# Reading an antibody interface with a MoaD family protein

The target is a MoaD family protein: MIVKVKAFANLRKVFGGEMKVNLKEGAVLKDLLSPVFLPPKAAEAIIDNRSGNIKPSILILKNGRNIRFLGGLLAELEDGDEVSIFPPIGGG

The starting binder is an antibody Fv: VH: QVQLVQSGAEVKKPGASVKVSCKASGYTFAFYFLHWVRQAPGQGLEWMGYIFPVLRTIKYNEKFKGKATMTSDTSASTAYMELSSLRSDDTAVYYCAREANKDGAMDYWGQGTTVTVSS VL: DIVMTQSPSTLSASVGDRVTITCKASQSINTALAWYQQKPGKAPKLLISDATNLQSGVPSRFSGSGSGTEFTLTISSLQPDDFATYFCQQPTDEGTTFGQGTKLEIK

Predicted structure:
Amino acid sequence: MIVKVKAFANLRKVFGGEMKVNLKEGAVLKDLLSPVFLPPKAAEAIIDNRSGNIKPSILILKNGRNIRFLGGLLAELEDGDEVSIFPPIGGG
Amino acid sequence: QVQLVQSGAEVKKPGASVKVSCKASGYTFAFYFLHWVRQAPGQGLEWMGYIFPVLRTIKYNEKFKGKATMTSDTSASTAYMELSSLRSDDTAVYYCAREANKDGAMDYWGQGTTVTVSS
Amino acid sequence: DIVMTQSPSTLSASVGDRVTITCKASQSINTALAWYQQKPGKAPKLLISDATNLQSGVPSRFSGSGSGTEFTLTISSLQPDDFATYFCQQPTDEGTTFGQGTKLEIK
């Protein structure tokens, strides 16, 4: 399945803008955010290395819905999903 | 320090309109959901809706569709709520509140704007 | 929509008492529950997020527990500053709902 990832503000520098990621059917958000698919600087910007959790001030939406209501890191992904990532600091 | 500062109290007659402002500081306004919550005298908290400024998405509580209009000005870090065709039962304190990104709780609130509708 | 029901509606207690306030959700919300304190003429103040996470600057006598459909706010030793109205809230992207409130009064 293909999932589109959009990063905002300075996160665009570490994601290279918009990405399309090919995932196995049944994949979850944690799989998308793994080192297999994310450059190291992107992972460092989003994930707390000690806990493995998303940093508290980072906002992640799946199709405009906050993933915390969809299972967090275990949120299920489907073909054609759009994942948007917002940092705590915006470039305007 | 995160702060939400709302416009001052308003006294209106039935049928008028009012526009309440909520100016944010200390955080990136565009990247947080911002809610409007009302509290009628002696009553509980009632959610009116939210705006997410960077995507310009708005969701209204069905009860307030047609009554409330939510907008924002990202360059001014300010949210607005306009209430139209005011009635006496629109008398309330109106709060803006920021939604925390980690867990959805409303971690910072404006001081509230009292709107009084009387003939 | 998810209905949040608080009990009791009014609670009378003395300084030093242990008090509990209960919030029930009409369907499972896992741990997505917040507790707020509101004093007359003031905005609500966030005490606890995600059912159990005490906010910075909130005294440790406040605690939250529960998951699924039943949640409890506990004040272990009531202080004069704690007499207020308390609200639970479920935050969702489909809308948010507050409980009707619990007024904690001096006995």

Binder residues carry H: for the heavy chain or L: for the light chain, and target residues have no prefix. Numbering is sequential along each chain.

The site includes hydrophobic strand residues: Phe8, Leu59, Leu61 and Phe86. Loops contribute Ala9, Pro56 through Ile58, Gly64 through Asn66, and Pro87 through Gly90, while Arg68 and Phe69 are helical.

All structures and binding changes here are computed by a model, and none is measured. Each round alters the best design so far, called the parent sequence. The starting design has no reliably predicted pose, so its contacts are unknown.

## CDR-H3 and CDR-H1

What happens when H:Lys102, in CDR-H3, changes to Pro? Predicted affinity decreases. Neither version has a dependable pose, so contacts cannot explain why, though proline removes both a positive charge and a backbone hydrogen-bond donor.

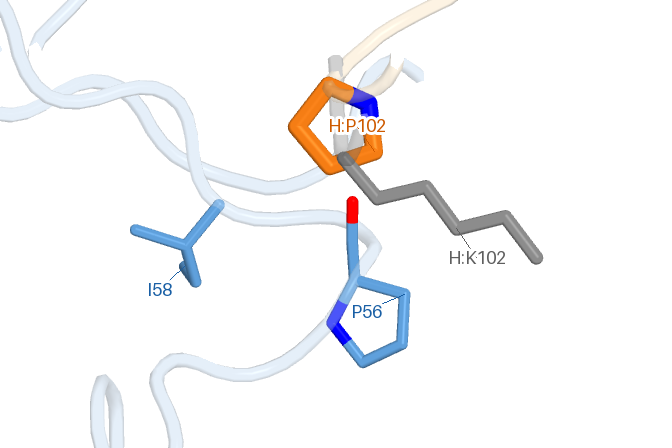
H:Lys102 to Pro beside Pro56 and Ile58, with the old side chain in gray, the new one in orange and target residues in blue. In every panel, a dashed line is a polar contact in that particular model; the description keeps to bonds found in a majority of the models.

How does H:Phe33 to Ile fare in CDR-H1? It is predicted to bind worse, and the pose stays uncertain. Both residues are hydrophobic, so the ring's size or flat shape may matter.

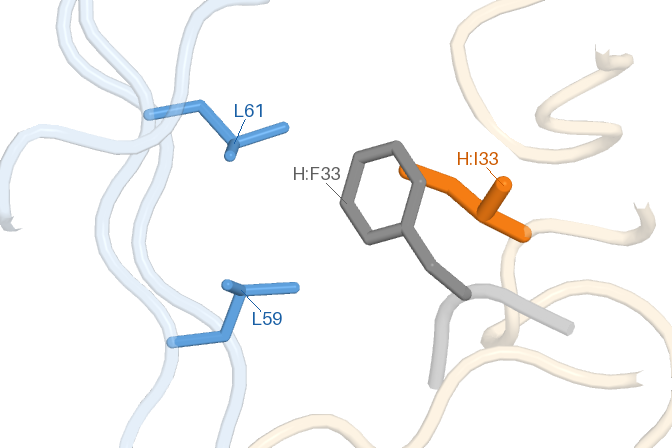
H:Phe33 to Ile, with target Leu59 and Leu61.

What about two CDR-H3 replacements together, H:Lys102 to Met and H:Gly104 to Glu? The pair is predicted to impair binding, again without a reliable pose. The loop becomes more negative and loses a flexible glycine, but the two replacements cannot be judged separately.

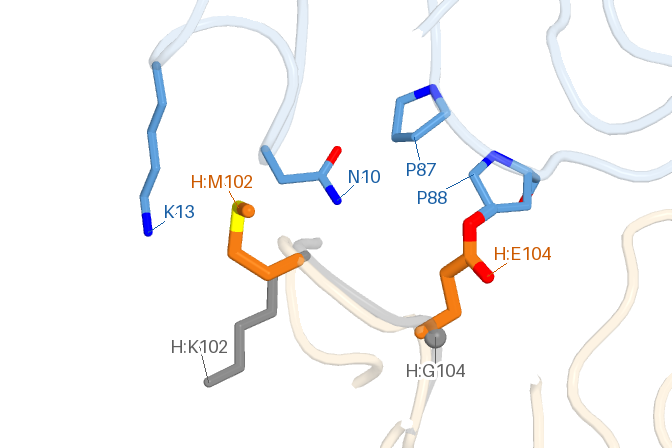
H:Lys102 to Met and H:Gly104 to Glu, with the old binder laid onto the new pose near target Asn10, Lys13, Pro87 and Pro88.

## CDR-L3 and the heavy-chain loops

Does one methyl group matter in CDR-L3, as in L:Thr92 to Ser? Predicted affinity increases, and this variant becomes the parent sequence. The binder now has a credible pose, in which L:Ser92 just grazes Phe69. So light a contact hardly explains the gain, though a smaller side chain may let the loop settle more easily.

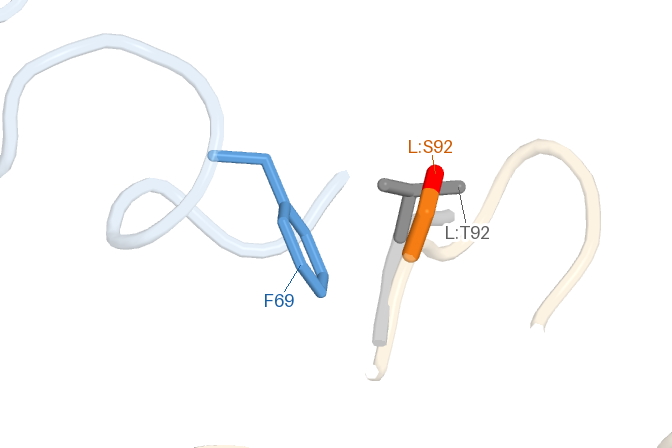
L:Thr92 to Ser, with target Phe69.

H:Phe33 rests against Leu61, while H:Asn101 touches Leu59 and hydrogen-bonds to the Ser57 backbone. What follows from H:Phe33 to Lys together with H:Asn101 to Ser? Predicted affinity decreases sharply, and the pose becomes uncertain. A charge beside leucine could be costly, and serine may be too short to keep the bond, but either replacement could be responsible.

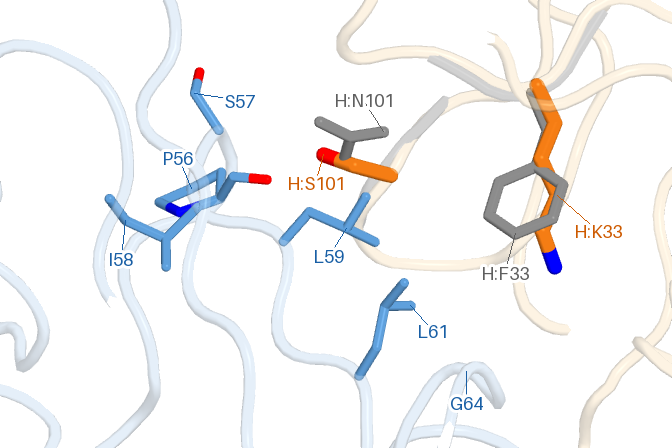
H:Phe33 to Lys and H:Asn101 to Ser, laid onto the earlier pose near target Ser57, Leu59 and Leu61.

In CDR-H1, H:Tyr32 only brushes Pro88. Can Leu take its place? The variant is predicted to bind far worse and cannot be placed with confidence. The faint contact does not account for this, so perhaps the ring also supports the loop's shape.

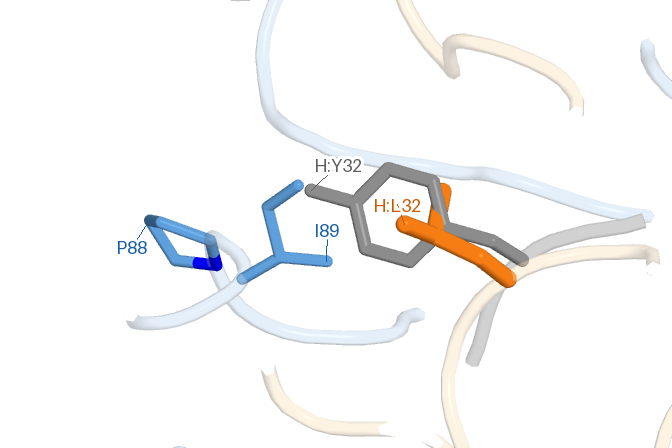
H:Tyr32 to Leu, with target Pro88 and Ile89.

Nearby, H:Thr28 hydrogen-bonds to the Ile89 backbone. What does changing it to Ser do? This is predicted to impair binding severely, leaving no trustworthy pose. Serine keeps the hydroxyl, which suggests that threonine's methyl helps orient it or adds useful packing.

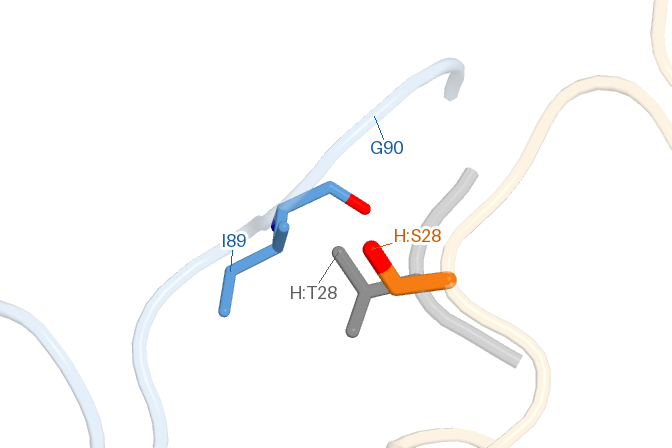
H:Thr28 to Ser, with target Ile89 and Gly90.

In CDR-L3, L:Pro91 makes glancing contact with Phe69. How does L:Pro91 to Glu compare? Predicted affinity decreases steeply, and the pose is unresolved. Proline's restraint on the backbone may matter more than its direct contact.

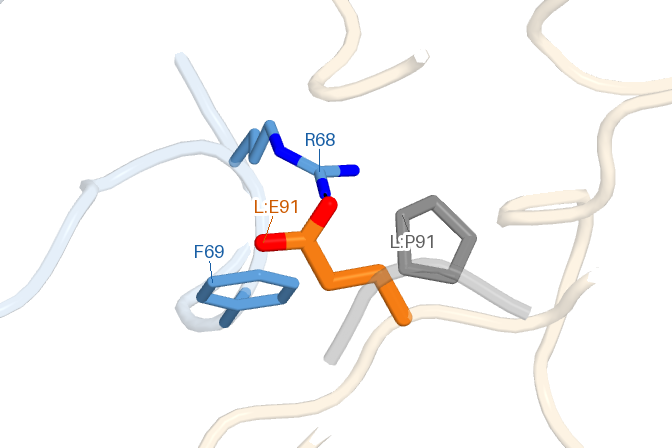
L:Pro91 to Glu, with target Arg68 and Phe69.

H:Asp103, in CDR-H3, hydrogen-bonds to Arg68 through its own backbone. What if it becomes Tyr? The design is predicted to bind much worse, with no dependable placement. Tyrosine could in principle make the same bond, so the cost may come from its bulk or from losing a negative charge near arginine.

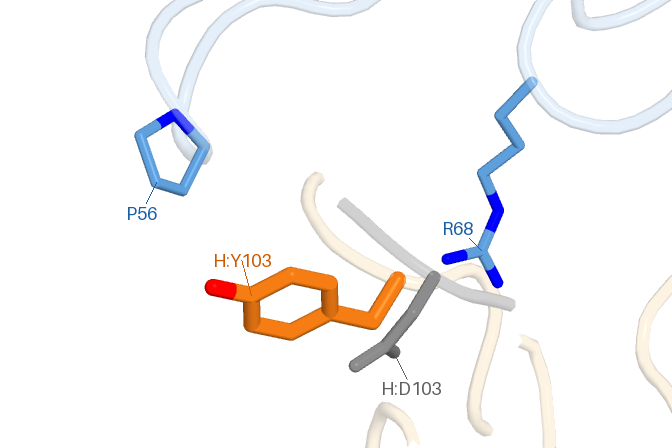
H:Asp103 to Tyr, with target Pro56 and Arg68.

In CDR-H1, H:Phe31 nestles against Ala9, Phe86 and Pro87. What is the effect of H:Phe31 to Thr? Predicted affinity decreases greatly, and the binder's position becomes unclear. A small, partly polar side chain probably cannot cover this nonpolar patch.

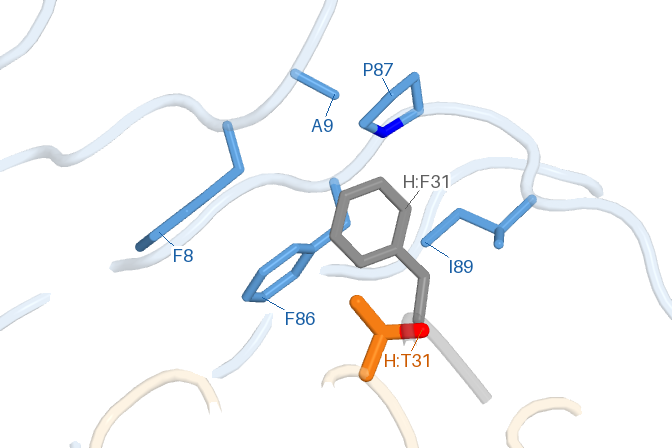
H:Phe31 to Thr, with target Phe8, Ala9, Phe86, Pro87 and Ile89.

Back at the edge of Phe69, how does L:Pro91 to Asp fare? It is predicted to impair binding heavily and gives no reliable pose. Acids of two lengths now behave alike, suggesting a need for proline's shape, an unsuitable charge, or both.

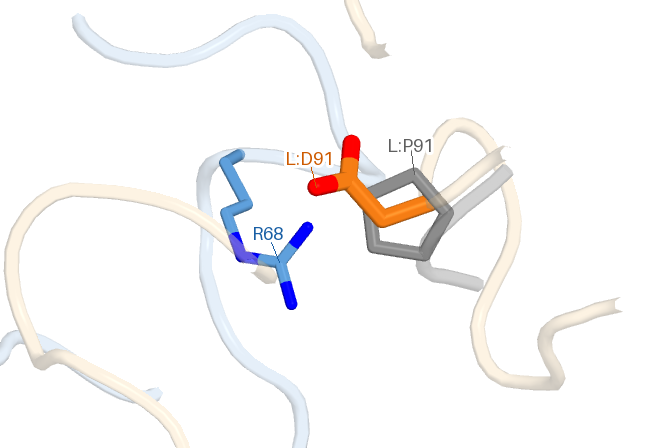
L:Pro91 to Asp, with target Arg68.

## Around the target's strands

H:Asn101 contacts Leu59 and bonds to the Ser57 backbone. What happens with His in its place? Predicted affinity increases greatly, and the replacement joins the parent sequence. Histidine keeps both interactions, while H:Phe31 gains contact with Phe8 and H:Tyr32 sits more firmly against Pro88. A ring that can also hydrogen-bond may suit this mix of backbone and leucine, helping to seat CDR-H1 as well.

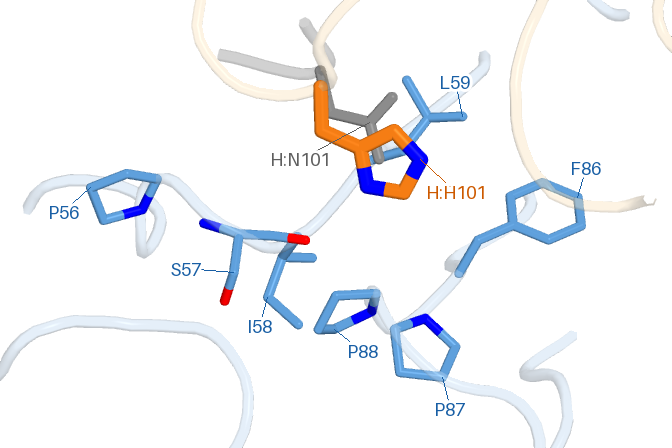
H:Asn101 to His, with target residues including Ser57, Leu59 and Pro88.

In CDR-H2, H:Phe52 lies across Leu59, Leu61 and Phe86. Can Val do the same job? The variant is predicted to bind far worse, and its pose is uncertain. Valine is hydrophobic but probably too short to span this surface.

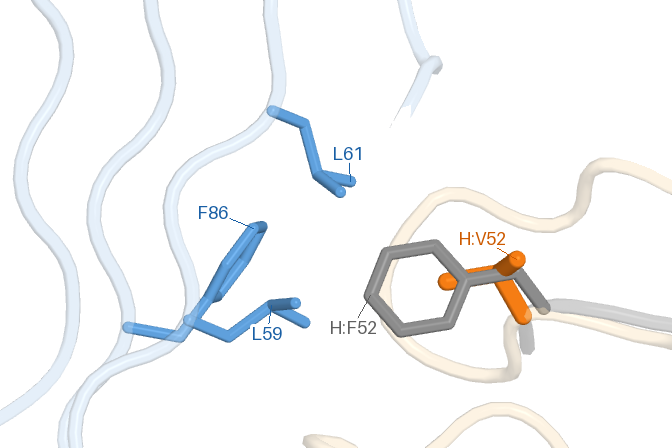
H:Phe52 to Val, with target Leu59, Leu61 and Phe86.

In the same loop, H:Thr57 makes no consistent target contact. What does H:Thr57 to Ile change? It is predicted to improve binding and is carried forward. Isoleucine reaches Gly64, where the absence of a side chain probably lets a larger nonpolar group approach the backbone.

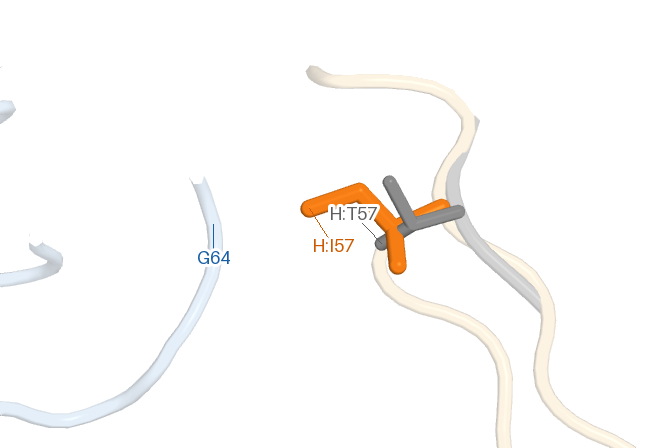
H:Thr57 to Ile, with target Gly64.

H:Lys102 leans on Pro56 in the parent sequence. How does Tyr fare here? Predicted affinity decreases sharply. Tyrosine contacts Leu59 and Ile89, its backbone bonds to Arg68, and L:Asp93 gains a hydrogen bond to the Asn66 backbone. However, H:Thr28 loses its hydrogen bond, by now to the Gly90 backbone, and H:Phe31 loses Pro87 and Gly90. The ring seems to shift the binder, gaining contacts at the expense of more valuable ones in CDR-H1.

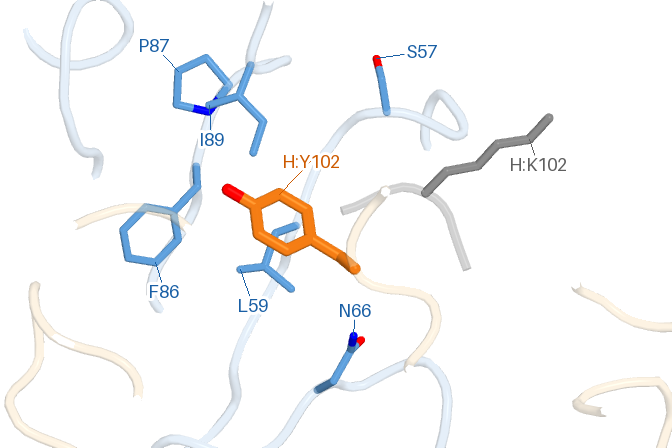
H:Lys102 to Tyr, with the old binder laid onto the new pose near target Leu59, Asn66, Pro87 and Ile89.

H:Phe31 in the parent sequence touches Phe8, Ala9, Phe86, Pro87, Ile89 and Gly90. What if it becomes Leu? This is predicted to impair binding severely. Leucine retains only Phe86 and Ile89, although H:Leu55 picks up Phe8 and the H:His101 backbone bonds to Arg68. Taken with the threonine result, this suggests that the patch needs the breadth of an aromatic ring.

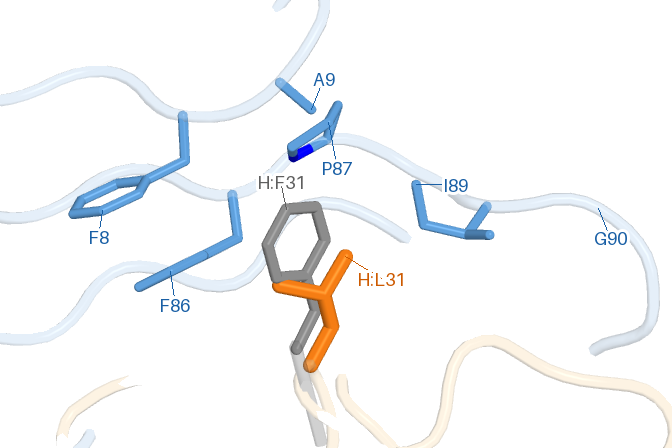
H:Phe31 to Leu, with target Phe8, Ala9, Phe86, Pro87, Ile89 and Gly90.

## Around Arg68 and Phe69

H:Val54 in CDR-H2 contacts Phe8 and Phe86, while H:Gly104 in CDR-H3 scarcely reaches Arg68. What comes of pairing H:Val54 to Ala with H:Gly104 to Gln? Predicted affinity increases, and both enter the parent sequence. Alanine keeps only Phe86. Glutamine hydrogen-bonds to Arg68 and lies against Phe69, and L:Asp50 gains a salt bridge to Arg68. These added contacts offer a plausible reason, but neither replacement is tested alone.

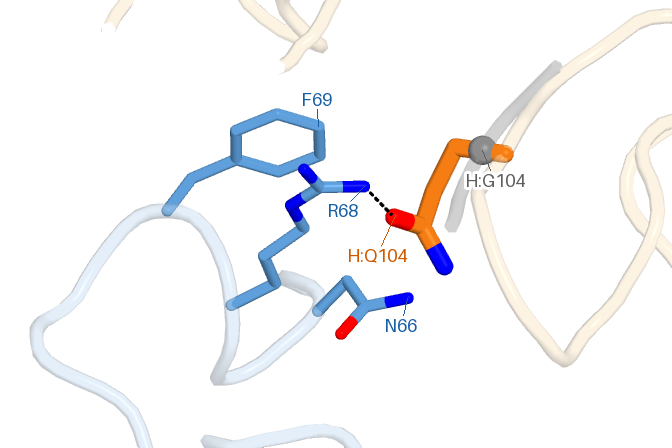
H:Gly104 to Gln, with target Asn66, Arg68 and Phe69.

What happens when L:Asp50, the CDR-L2 partner in that salt bridge, changes to Pro? Predicted affinity is about the same, and the parent sequence stays. Proline makes no lasting target contact. Arg68 loses hydrogen bonds with H:Gln104 and the H:Asp103 backbone but gains one with the H:His101 backbone. Meanwhile, H:Gln104 settles against Arg68 and L:Pro91 against Phe69. This rearrangement may offset the missing bridge.

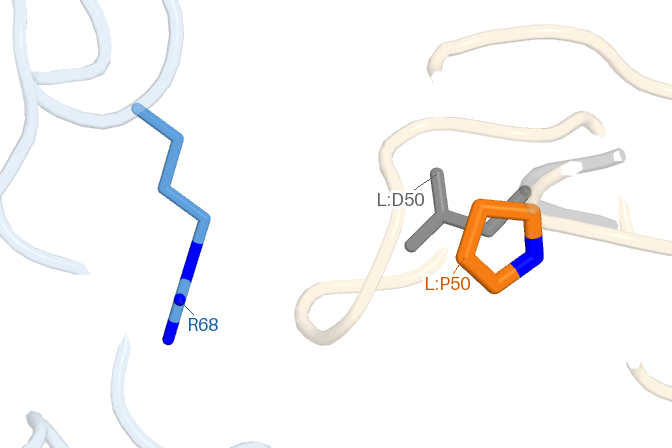
L:Asp50 to Pro, with target Arg68.

## The whole interface

The best design combines L:Thr92 to Ser, H:Asn101 to His, H:Thr57 to Ile, H:Val54 to Ala and H:Gly104 to Gln. It has a confidently modelled interface and is predicted to bind far better than the start.

Its sequence is: VH: QVQLVQSGAEVKKPGASVKVSCKASGYTFAFYFLHWVRQAPGQGLEWMGYIFPALRIIKYNEKFKGKATMTSDTSASTAYMELSSLRSDDTAVYYCAREAHKDQAMDYWGQGTTVTVSS VL: DIVMTQSPSTLSASVGDRVTITCKASQSINTALAWYQQKPGKAPKLLISDATNLQSGVPSRFSGSGSGTEFTLTISSLQPDDFATYFCQQPSDEGTTFGQGTKLEIK

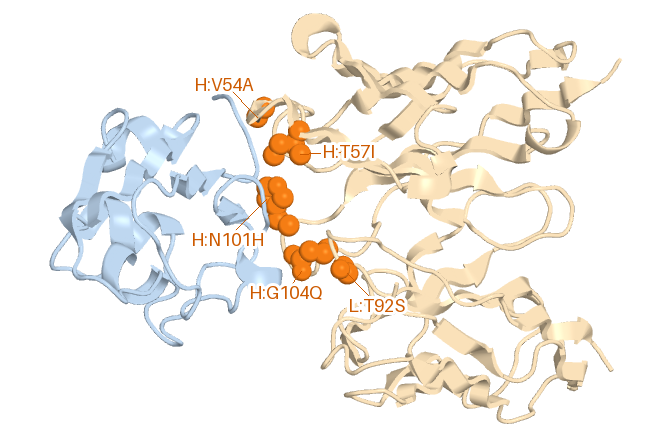
The final complex, with the target in pale blue, the binder in pale orange and side chains that differ from the start as orange spheres.

What does this target want from a binder? The predictions favor aromatic coverage of its hydrophobic strands: H:Phe31 around Phe8, Phe86 and the neighboring loops, H:Phe33 on Leu61, and H:Phe52 across Leu59, Leu61 and Phe86. Aliphatic residues fill out this surface, with H:Ala54 and H:Leu55 on Phe86 and H:Ile57 on Gly64.

Along the target's loops, they favor residues that combine packing with hydrogen bonds to the target backbone: H:Thr28 at Gly90, H:Tyr32 at Pro88, H:His101 at Ser57 and, through its own backbone, H:Lys102 at Pro56. The arginines take polar or acidic partners. Arg68 meets H:Gln104, the H:Asp103 backbone and L:Asp50, whose salt bridge appears dispensable. Arg65 pairs with L:Asp93 and L:Glu94, though neither is varied here.

The predictions also favor serine over threonine at L:92. They argue against shrinking the aromatic residues, putting an acid in place of L:Pro91, or introducing bulky tyrosine at H:102 or H:103. Even a conservative replacement such as H:Thr28 to Ser can carry a large predicted cost.